Mutations in an antibody Fv modeled against an Icd-like protein

The target was the host cell division inhibitor Icd-like protein from Enterobacterales, and the sequence used may represent one domain of it. The site lay mainly on its β-strands, where hydrophobic side chains and several arginines were within reach of the binder, an antibody Fv.

Target sequence: MSDHTTPLTGRNSLTPNKFTWRFLAVSRSDRNAKPCRMSVEAPTECEARQVLAPHFILSLAARLPVQEATHA

Starting Fv: VH: EVQLLESGGGLVQPGGSLRLSCAASGFSLSTSDMSWVRQAPGKGLEWVSAIFVELGLTYYADSVKGRFTISRDNSKNTLYLQMNSLRAEDTAVYYCVKISASGSEYYGFAYDSWGRGTTVTVSS VL: QSVLTQPPSVSEAPGQRVTIACSGSSSNIGGLDVSWYQQLPGKAPTLLIYYNNYRASGVSDRFSGSKSGTSASLAISGLQSEDEADYYCAAEGDDPVDIVFGGGTKVTVL

Co-folded model of the target and the binder:
């Protein structure tokens, strides 16, 4: 029988807080394409934009909680 | 404090034109996404047009595409809706709306600030 | 061809709870975020709920929003006479730059 000692999590002040950043996005190569919705998890808007900005023109749409797939 | 004041409504015959204005204060139009929403008498809300600054794009409902033009003058901090070839079904109160964040730590962009509206009546 | 359907009216006694349904499709409510707007008689609309269930600043906790599948709901608890208004749900359309409003629901306090 192996038990886990439950660690205290989320208390480390060095762990960056993350958000889900939602954008409206239009392809830089086709300004007539329909805008689409894209999400990026990152600590800051600047970091989130760096993921998508090479290929898309972006308009910020939301700052949301990080999605927790394992919680009901 | 965000304030939006629409003007330029009135009585016009079918086929005529009007230019609506929305004077904005408390924020800069040069960095703000904006929209026009209308409400026919006794009816619900209908989206008309939007301007998205960072995208550099304007959008229109199918019912007004080709007849209406959304624009802005940043030096006057004023949003416009040029309405041409007006029809009876364009009769409505027209609202100027700022699309902005609502919330604090977590937020989403929504139609957060509305003007008081200006009335357009298209009648022969 | 409304994409979002609301009942035209609902009514309840003061202090009770009323629920307003907003029915959509997989292409709007099912995949997108819902907002709710209150329009008091003779006034411009004001934002109540954004991102399905977050209250806008200054909105009473008597208002709550929820979303499940292709449906959204606004609930008003502790109904008061000043809650008599039209209520609109909204979601982004096929293009995320569009917004589609429901037909509106008049709430009457009996």

All structures were computed, and the changes in binding estimated from them have not been tested by experiment. Residues are numbered sequentially along each chain, not by an antibody scheme, and binder residues are marked heavy or light. Each design was made from, and compared with, the best one so far, called the baseline.

In the starting model, CDR-H3 ran along target Leu60 to Pro65, with heavy Tyr107 and Phe109 making main-chain hydrogen bonds to target Arg63 and Ala61, respectively. In CDR-H2, heavy Phe52 rested on target Leu24, and heavy Leu55 on target Val26 and Ile57 to Ser59. Light Asp33 formed a salt bridge with target Arg22, as did light Glu92 with target Arg37.

The first design carried heavy Glu54Trp, in CDR-H2, and predicted affinity decreased. The glutamate had formed a salt bridge with target Arg49 and lain against target Ser59. Tryptophan kept the serine contact but had no charge to offer the arginine. Heavy Leu55 gained contact with target Leu24, while light Asp95 left target Lys34. The lost ion pair was the likeliest cause of the decrease.

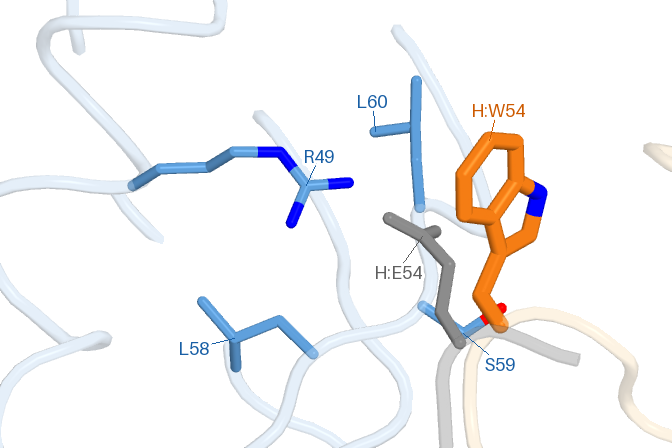
Heavy Glu54Trp near target Arg49 and Ser59, with the old side chain in gray, the new one in orange and target residues in blue. Throughout, dashed lines are the polar contacts of just the one model drawn; some don't hold up in repeat predictions, and the text doesn't count them.

Heavy Asp33Tyr, in CDR-H1, lowered predicted affinity. Whereas the aspartate had only grazed target Ser59, tyrosine lay against target Leu24, Ser59 and Ala61 and hydrogen-bonded to the serine. However, the salt bridge from heavy Glu54 to target Arg49 disappeared, as did the main-chain bond from heavy Phe109 to target Ala61 and the contact of heavy Leu55 with target Leu58. Making room for the ring apparently cost more than its contacts returned.

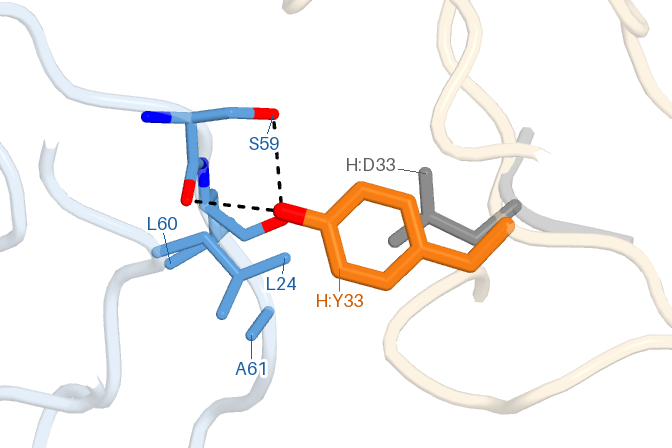
Heavy Asp33Tyr with target Leu24, Ser59 and Ala61, the old binder superimposed on the new pose.

Heavy Glu54Val/Tyr106Met was combined with light Tyr51Leu/Val97Tyr, and predicted affinity decreased sharply. In the baseline, heavy Glu54 had paired with target Arg49, and heavy Tyr106 had covered target Phe19, Leu64 and Pro65. Light Tyr51 and Val97 had touched target Leu64 and Pro35, respectively. The variant could not be placed reliably on the target, so its contacts were unknown and no single mutation could be blamed.

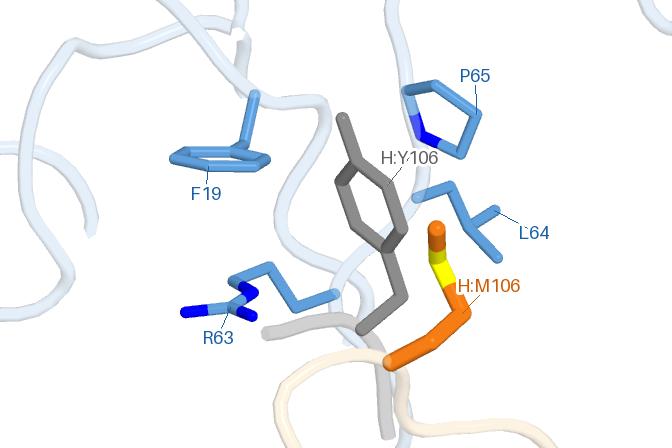
Heavy Tyr106Met with target Phe19, Arg63, Leu64 and Pro65.

Heavy Tyr106Glu/Tyr107Ser/Gly108Pro with light Tyr51Trp produced a large decrease in predicted affinity. The two heavy-chain tyrosines had covered target Phe19 and much of the stretch from Leu60 to Pro65, where light Tyr51 also made contact. No dependable complex emerged. Smaller polar side chains would be expected to cover this surface poorly, and proline might have distorted the neighboring main-chain pairing.

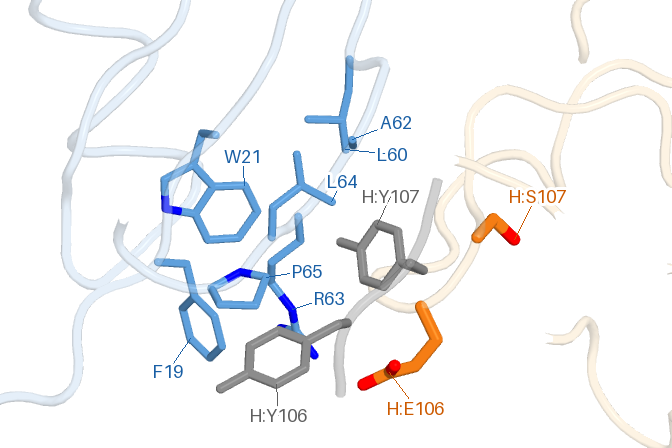
Heavy Tyr106Glu/Tyr107Ser, laid onto the earlier design's pose, with target Phe19, Leu60 and Ala62 to Pro65.

With heavy Glu54Val and light Gly93Gln, predicted affinity decreased. Valine still touched target Ser59 but could not pair with target Arg49. In CDR-L3, the glutamine made a backbone hydrogen bond to target Arg37, where glycine had made no lasting contact, and light Asp94 gained a salt bridge to the same arginine. Light Pro96, however, came away from target Leu24, Pro35 and Cys36. Either loss could have outweighed the gains.

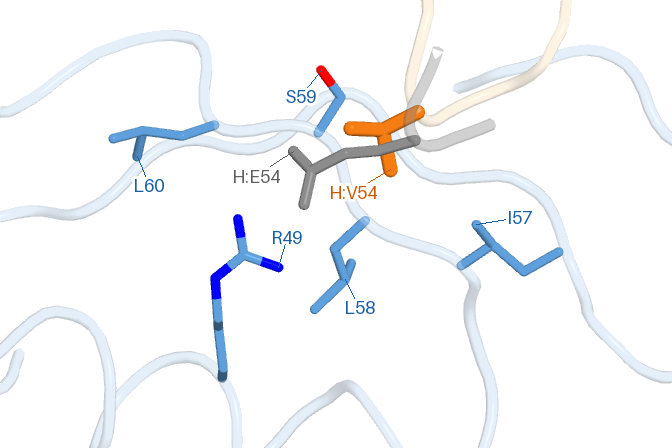
Heavy Glu54Val with target Arg49 and Ile57 to Leu60.

Heavy Glu105Pro with light Leu32Tyr increased predicted affinity, and both mutations entered the baseline. The proline, in CDR-H3, preserved the backbone hydrogen bond to target Arg63 and lay against target Pro16 instead of Phe19. Heavy Tyr106 now reached target Pro16 too. In CDR-L1, the tyrosine settled against target Arg37, which leucine had scarcely reached. Proline may have steadied the loop, and aromatic rings suit the flat guanidinium group of arginine, but the two contributions were not separated.

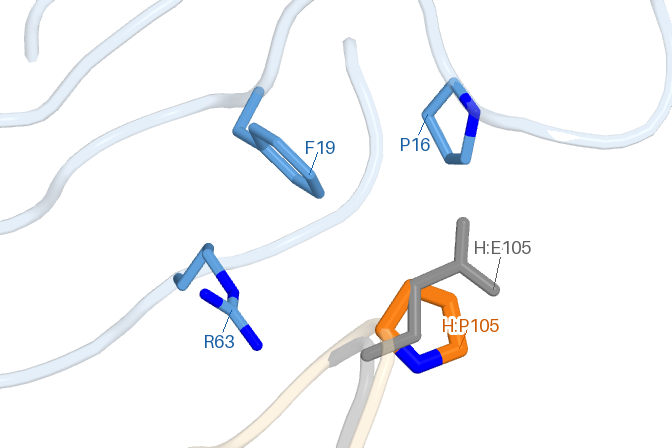
Heavy Glu105Pro with target Pro16, Phe19 and Arg63.

Heavy Tyr107Phe was tested alone, and predicted affinity increased, making this design the baseline. Both rings lay against target Leu60, Ala62 and Arg63, and both residues paired with the main chain of that arginine, so the contacts did not explain the gain. One possibility was that the hydroxyl had been partly shielded from water without finding a hydrogen-bond partner.

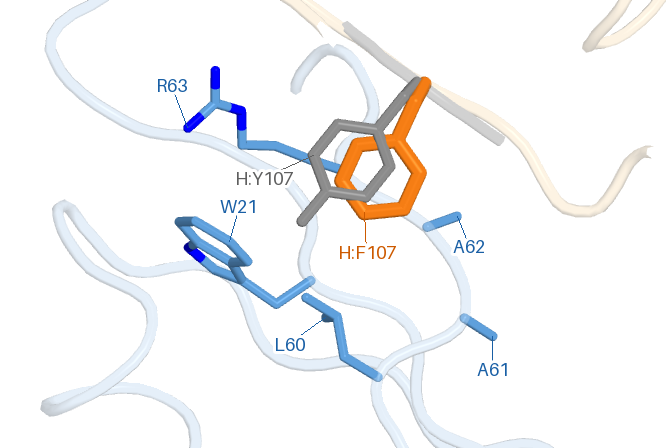
Heavy Tyr107Phe with target Trp21 and Leu60 to Arg63.

Heavy Ser32Asn/Ala101Ser/Gly108Asp together with light Gly31Asp raised predicted affinity, and all four were carried forward. Heavy Gly108 had only brushed target Ala61, Ala62 and Leu64, whereas aspartate formed a salt bridge with target Arg22 and rested on target Leu64. The other three new residues made no persistent contact, and light Tyr54 loosened from target Pro65. The added ion pair was a plausible source of the increase, although it was not tested alone.

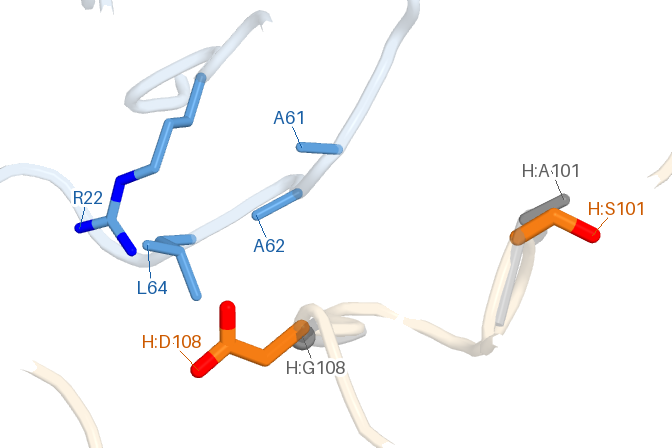
Heavy Ala101Ser/Gly108Asp with target Arg22, Ala61, Ala62 and Leu64.

For heavy Tyr59Lys/Tyr106His, predicted affinity fell steeply. The lysine, in CDR-H2, gave up the tyrosine's contact with target Pro35. Histidine retained target Phe19, Arg63, Leu64 and Pro65 but no longer reached target Pro16. Reduced packing on these prolines may have contributed, as may a positive charge brought near an arginine-rich site.

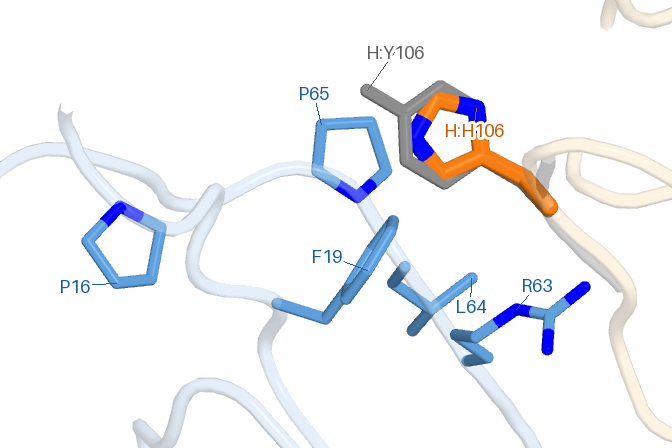
Heavy Tyr106His with target Pro16, Phe19 and Arg63 to Pro65.

The next design joined heavy Leu55Phe/Gly103Asp/Phe107Gly to light Tyr32His, and predicted affinity decreased greatly. In the baseline, heavy Leu55 had fitted against target Val26 and Ile57 to Ser59, heavy Gly103 had hydrogen-bonded to target Arg63, heavy Phe107 had spanned target Leu60 to Arg63, and light Tyr32 had covered target Arg37. The variant's binding mode was uncertain. Removing the ring at heavy 107 probably sacrificed packing and loosened the loop, but the other mutations may have shared responsibility.

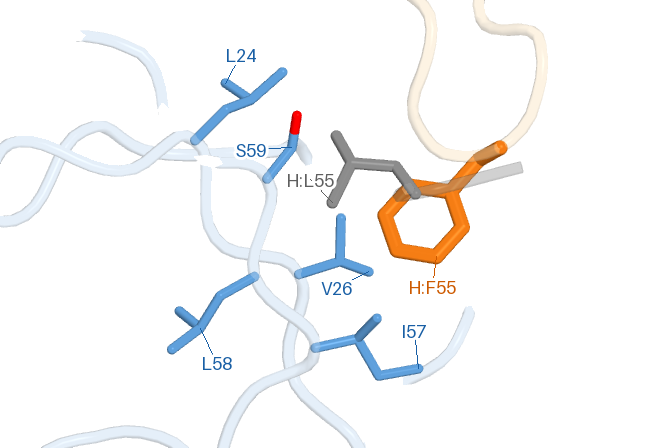
Heavy Leu55Phe with target Leu24, Val26 and Ile57 to Ser59.

Heavy Asn32Ser/Pro105Glu/Phe107Tyr and light Asp31Gly restored four starting residues and decreased predicted affinity. Heavy 32 and light 31 lacked stable contacts either way, and the glutamate kept the proline's contacts with target Pro16 and Arg63. The tyrosine lost the packing against target Ala61, and heavy Gly103 lost its backbone hydrogen bond to target Arg63. This was consistent with proline and phenylalanine helping to seat CDR-H3.

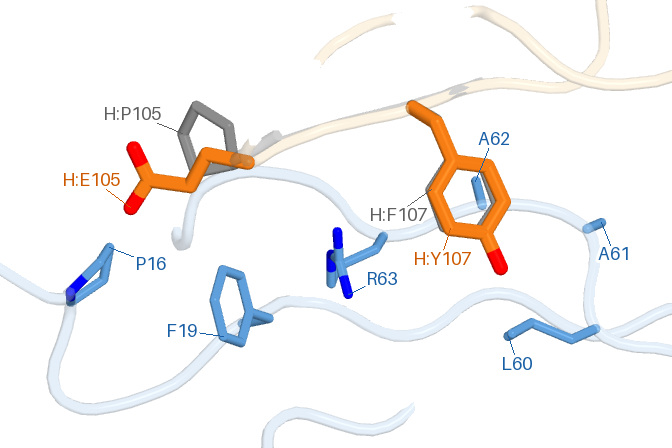
Heavy Pro105Glu/Phe107Tyr with target Pro16, Phe19 and Leu60 to Arg63.

When heavy Glu54Asp/Gly103Gln/Tyr106Asn was paired with light Tyr51Ser, predicted affinity dropped markedly. Heavy Glu54 had engaged target Arg49, Ser59 and the backbone of Leu60, heavy Gly103 had bonded to target Arg63, and both tyrosines had covered target Leu64 and Pro65. Without a trustworthy model of the new complex, the cause remained conjectural. Aspartate kept the charge but may have lacked the reach, while asparagine and serine offered little nonpolar surface.

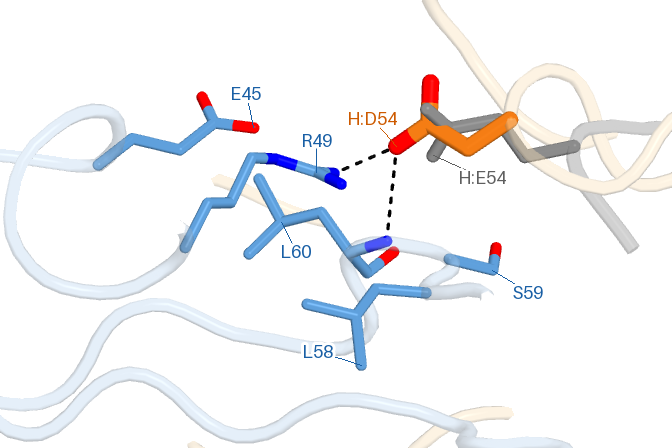
Heavy Glu54Asp with target Glu45, Arg49 and Leu58 to Leu60.

Heavy Leu57Pro with light Tyr51Leu gave a decrease in predicted affinity. The light-chain leucine touched target Leu64 and Pro65, as tyrosine had. The proline traded a glancing contact with target Val26 for one with target Arg31, and nearby heavy Leu55 lost target Leu58 while gaining target Leu24. These modest changes gave no clear explanation, though proline may have reshaped CDR-H2.

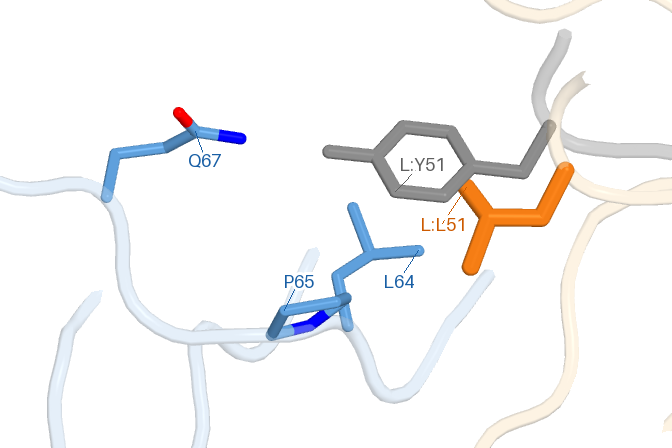
Light Tyr51Leu with target Leu64, Pro65 and Gln67.

Heavy Tyr106Arg/Phe107Tyr plus light Tyr51Phe/Asp95Phe strongly decreased predicted affinity. The arginine left the patch around target Phe19 and Leu64 for target Leu60, and heavy 107 lost its main-chain pairing, keeping only a faint contact with target Ala61. Heavy Gly103 and Pro105 also lost their bonds to target Arg63. Light Phe51 kept target Leu64 but not Pro65, while light Phe95 gained target Lys34 and Pro35. CDR-H3 had largely come unseated, perhaps because arginine suited its nonpolar patch poorly, since tyrosine at heavy 107 had supported the pairing in earlier designs.

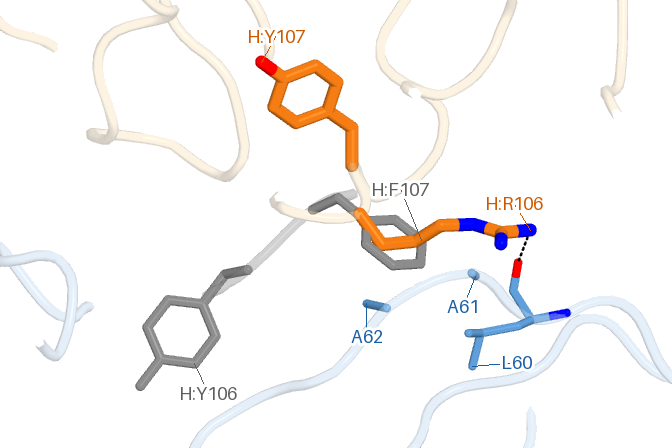
Heavy Tyr106Arg/Phe107Tyr with target Leu60 to Ala62, the old binder superimposed on the new pose.

After light Tyr54Leu/Pro96Gln, predicted affinity decreased. The leucine lost a marginal contact with target Pro65. The proline had lain across target Leu24, Pro35, Cys36 and Arg37, whereas glutamine engaged only the arginine, through packing and hydrogen bonds. Light Glu92 gained packing on that arginine, and light Gly93 lost its backbone bond to it. The new polar contacts apparently did not replace the broad fit of the proline ring.

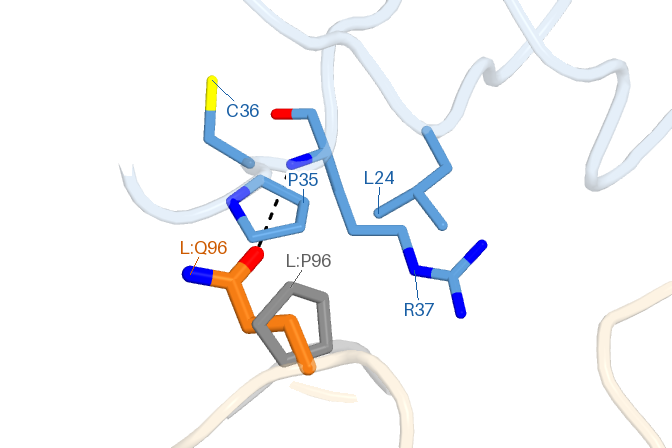
Light Pro96Gln with target Leu24, Pro35, Cys36 and Arg37.

Heavy Gly103Ser/Ser104Asp/Asp108Ser/Ala110Thr left predicted affinity essentially unchanged, and the baseline was retained. Heavy Ser103 kept the backbone bond to target Arg63, and heavy Asp104 turned a slight contact with that arginine into a salt bridge. Heavy Ser108 lost the salt bridge to target Arg22 and most of the contact with target Leu64, while heavy 110 remained unengaged. One ion pair may have compensated for the other.

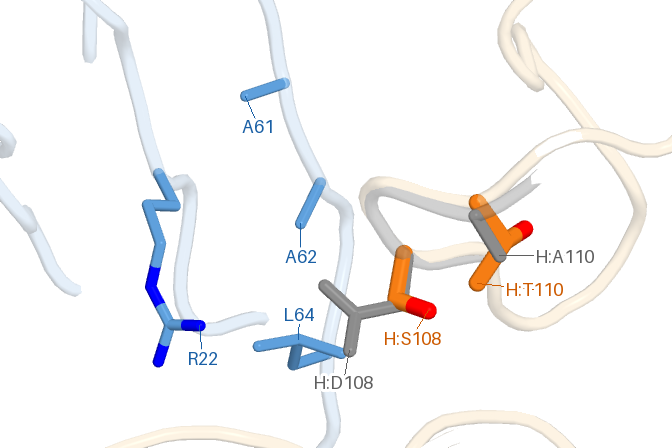
Heavy Asp108Ser/Ala110Thr with target Arg22, Ala61, Ala62 and Leu64.

The best design overall therefore carried heavy Ser32Asn/Ala101Ser/Glu105Pro/Tyr107Phe/Gly108Asp and light Gly31Asp/Leu32Tyr. Its predicted affinity was far higher than that of the starting Fv, and its interface was modeled with confidence.

Final Fv: VH: EVQLLESGGGLVQPGGSLRLSCAASGFSLSTNDMSWVRQAPGKGLEWVSAIFVELGLTYYADSVKGRFTISRDNSKNTLYLQMNSLRAEDTAVYYCVKISSSGSPYFDFAYDSWGRGTTVTVSS VL: QSVLTQPPSVSEAPGQRVTIACSGSSSNIGDYDVSWYQQLPGKAPTLLIYYNNYRASGVSDRFSGSKSGTSASLAISGLQSEDEADYYCAAEGDDPVDIVFGGGTKVTVL

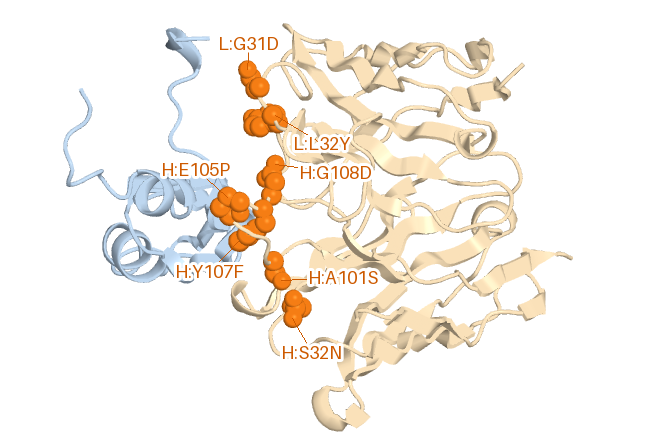
The whole final complex, with the target in pale blue, the binder in pale orange and side chains that differ from the start as orange spheres.

Taken together, the predictions favored a CDR-H3 paired with the main chain of target Ala61 and Arg63, presenting proline at heavy 105, tyrosine at heavy 106 and phenylalanine at heavy 107. Only the phenylalanine was shown to help in isolation. They also favored acidic side chains facing the target's arginines: heavy Glu54 at target Arg49, and either heavy Asp108 at target Arg22 or, apparently, heavy Asp104 at target Arg63. Light Asp33 and Glu92 fitted this pattern but were never varied. Nonpolar and aromatic packing completed the preferred interface, with heavy Leu55 near target Val26, heavy Tyr59 and light Pro96 on target Pro35, light Tyr32 on target Arg37, and light Tyr51 on target Leu64 and Pro65.

The predictions disfavored every design that replaced heavy Glu54, heavy Tyr106 or light Tyr51, although the tyrosines were only changed alongside other residues. They also argued against a bulky ring at heavy 33, small side chains at heavy 107, and CDR-L3 changes that gained polar bonds at the expense of the packing by light Pro96.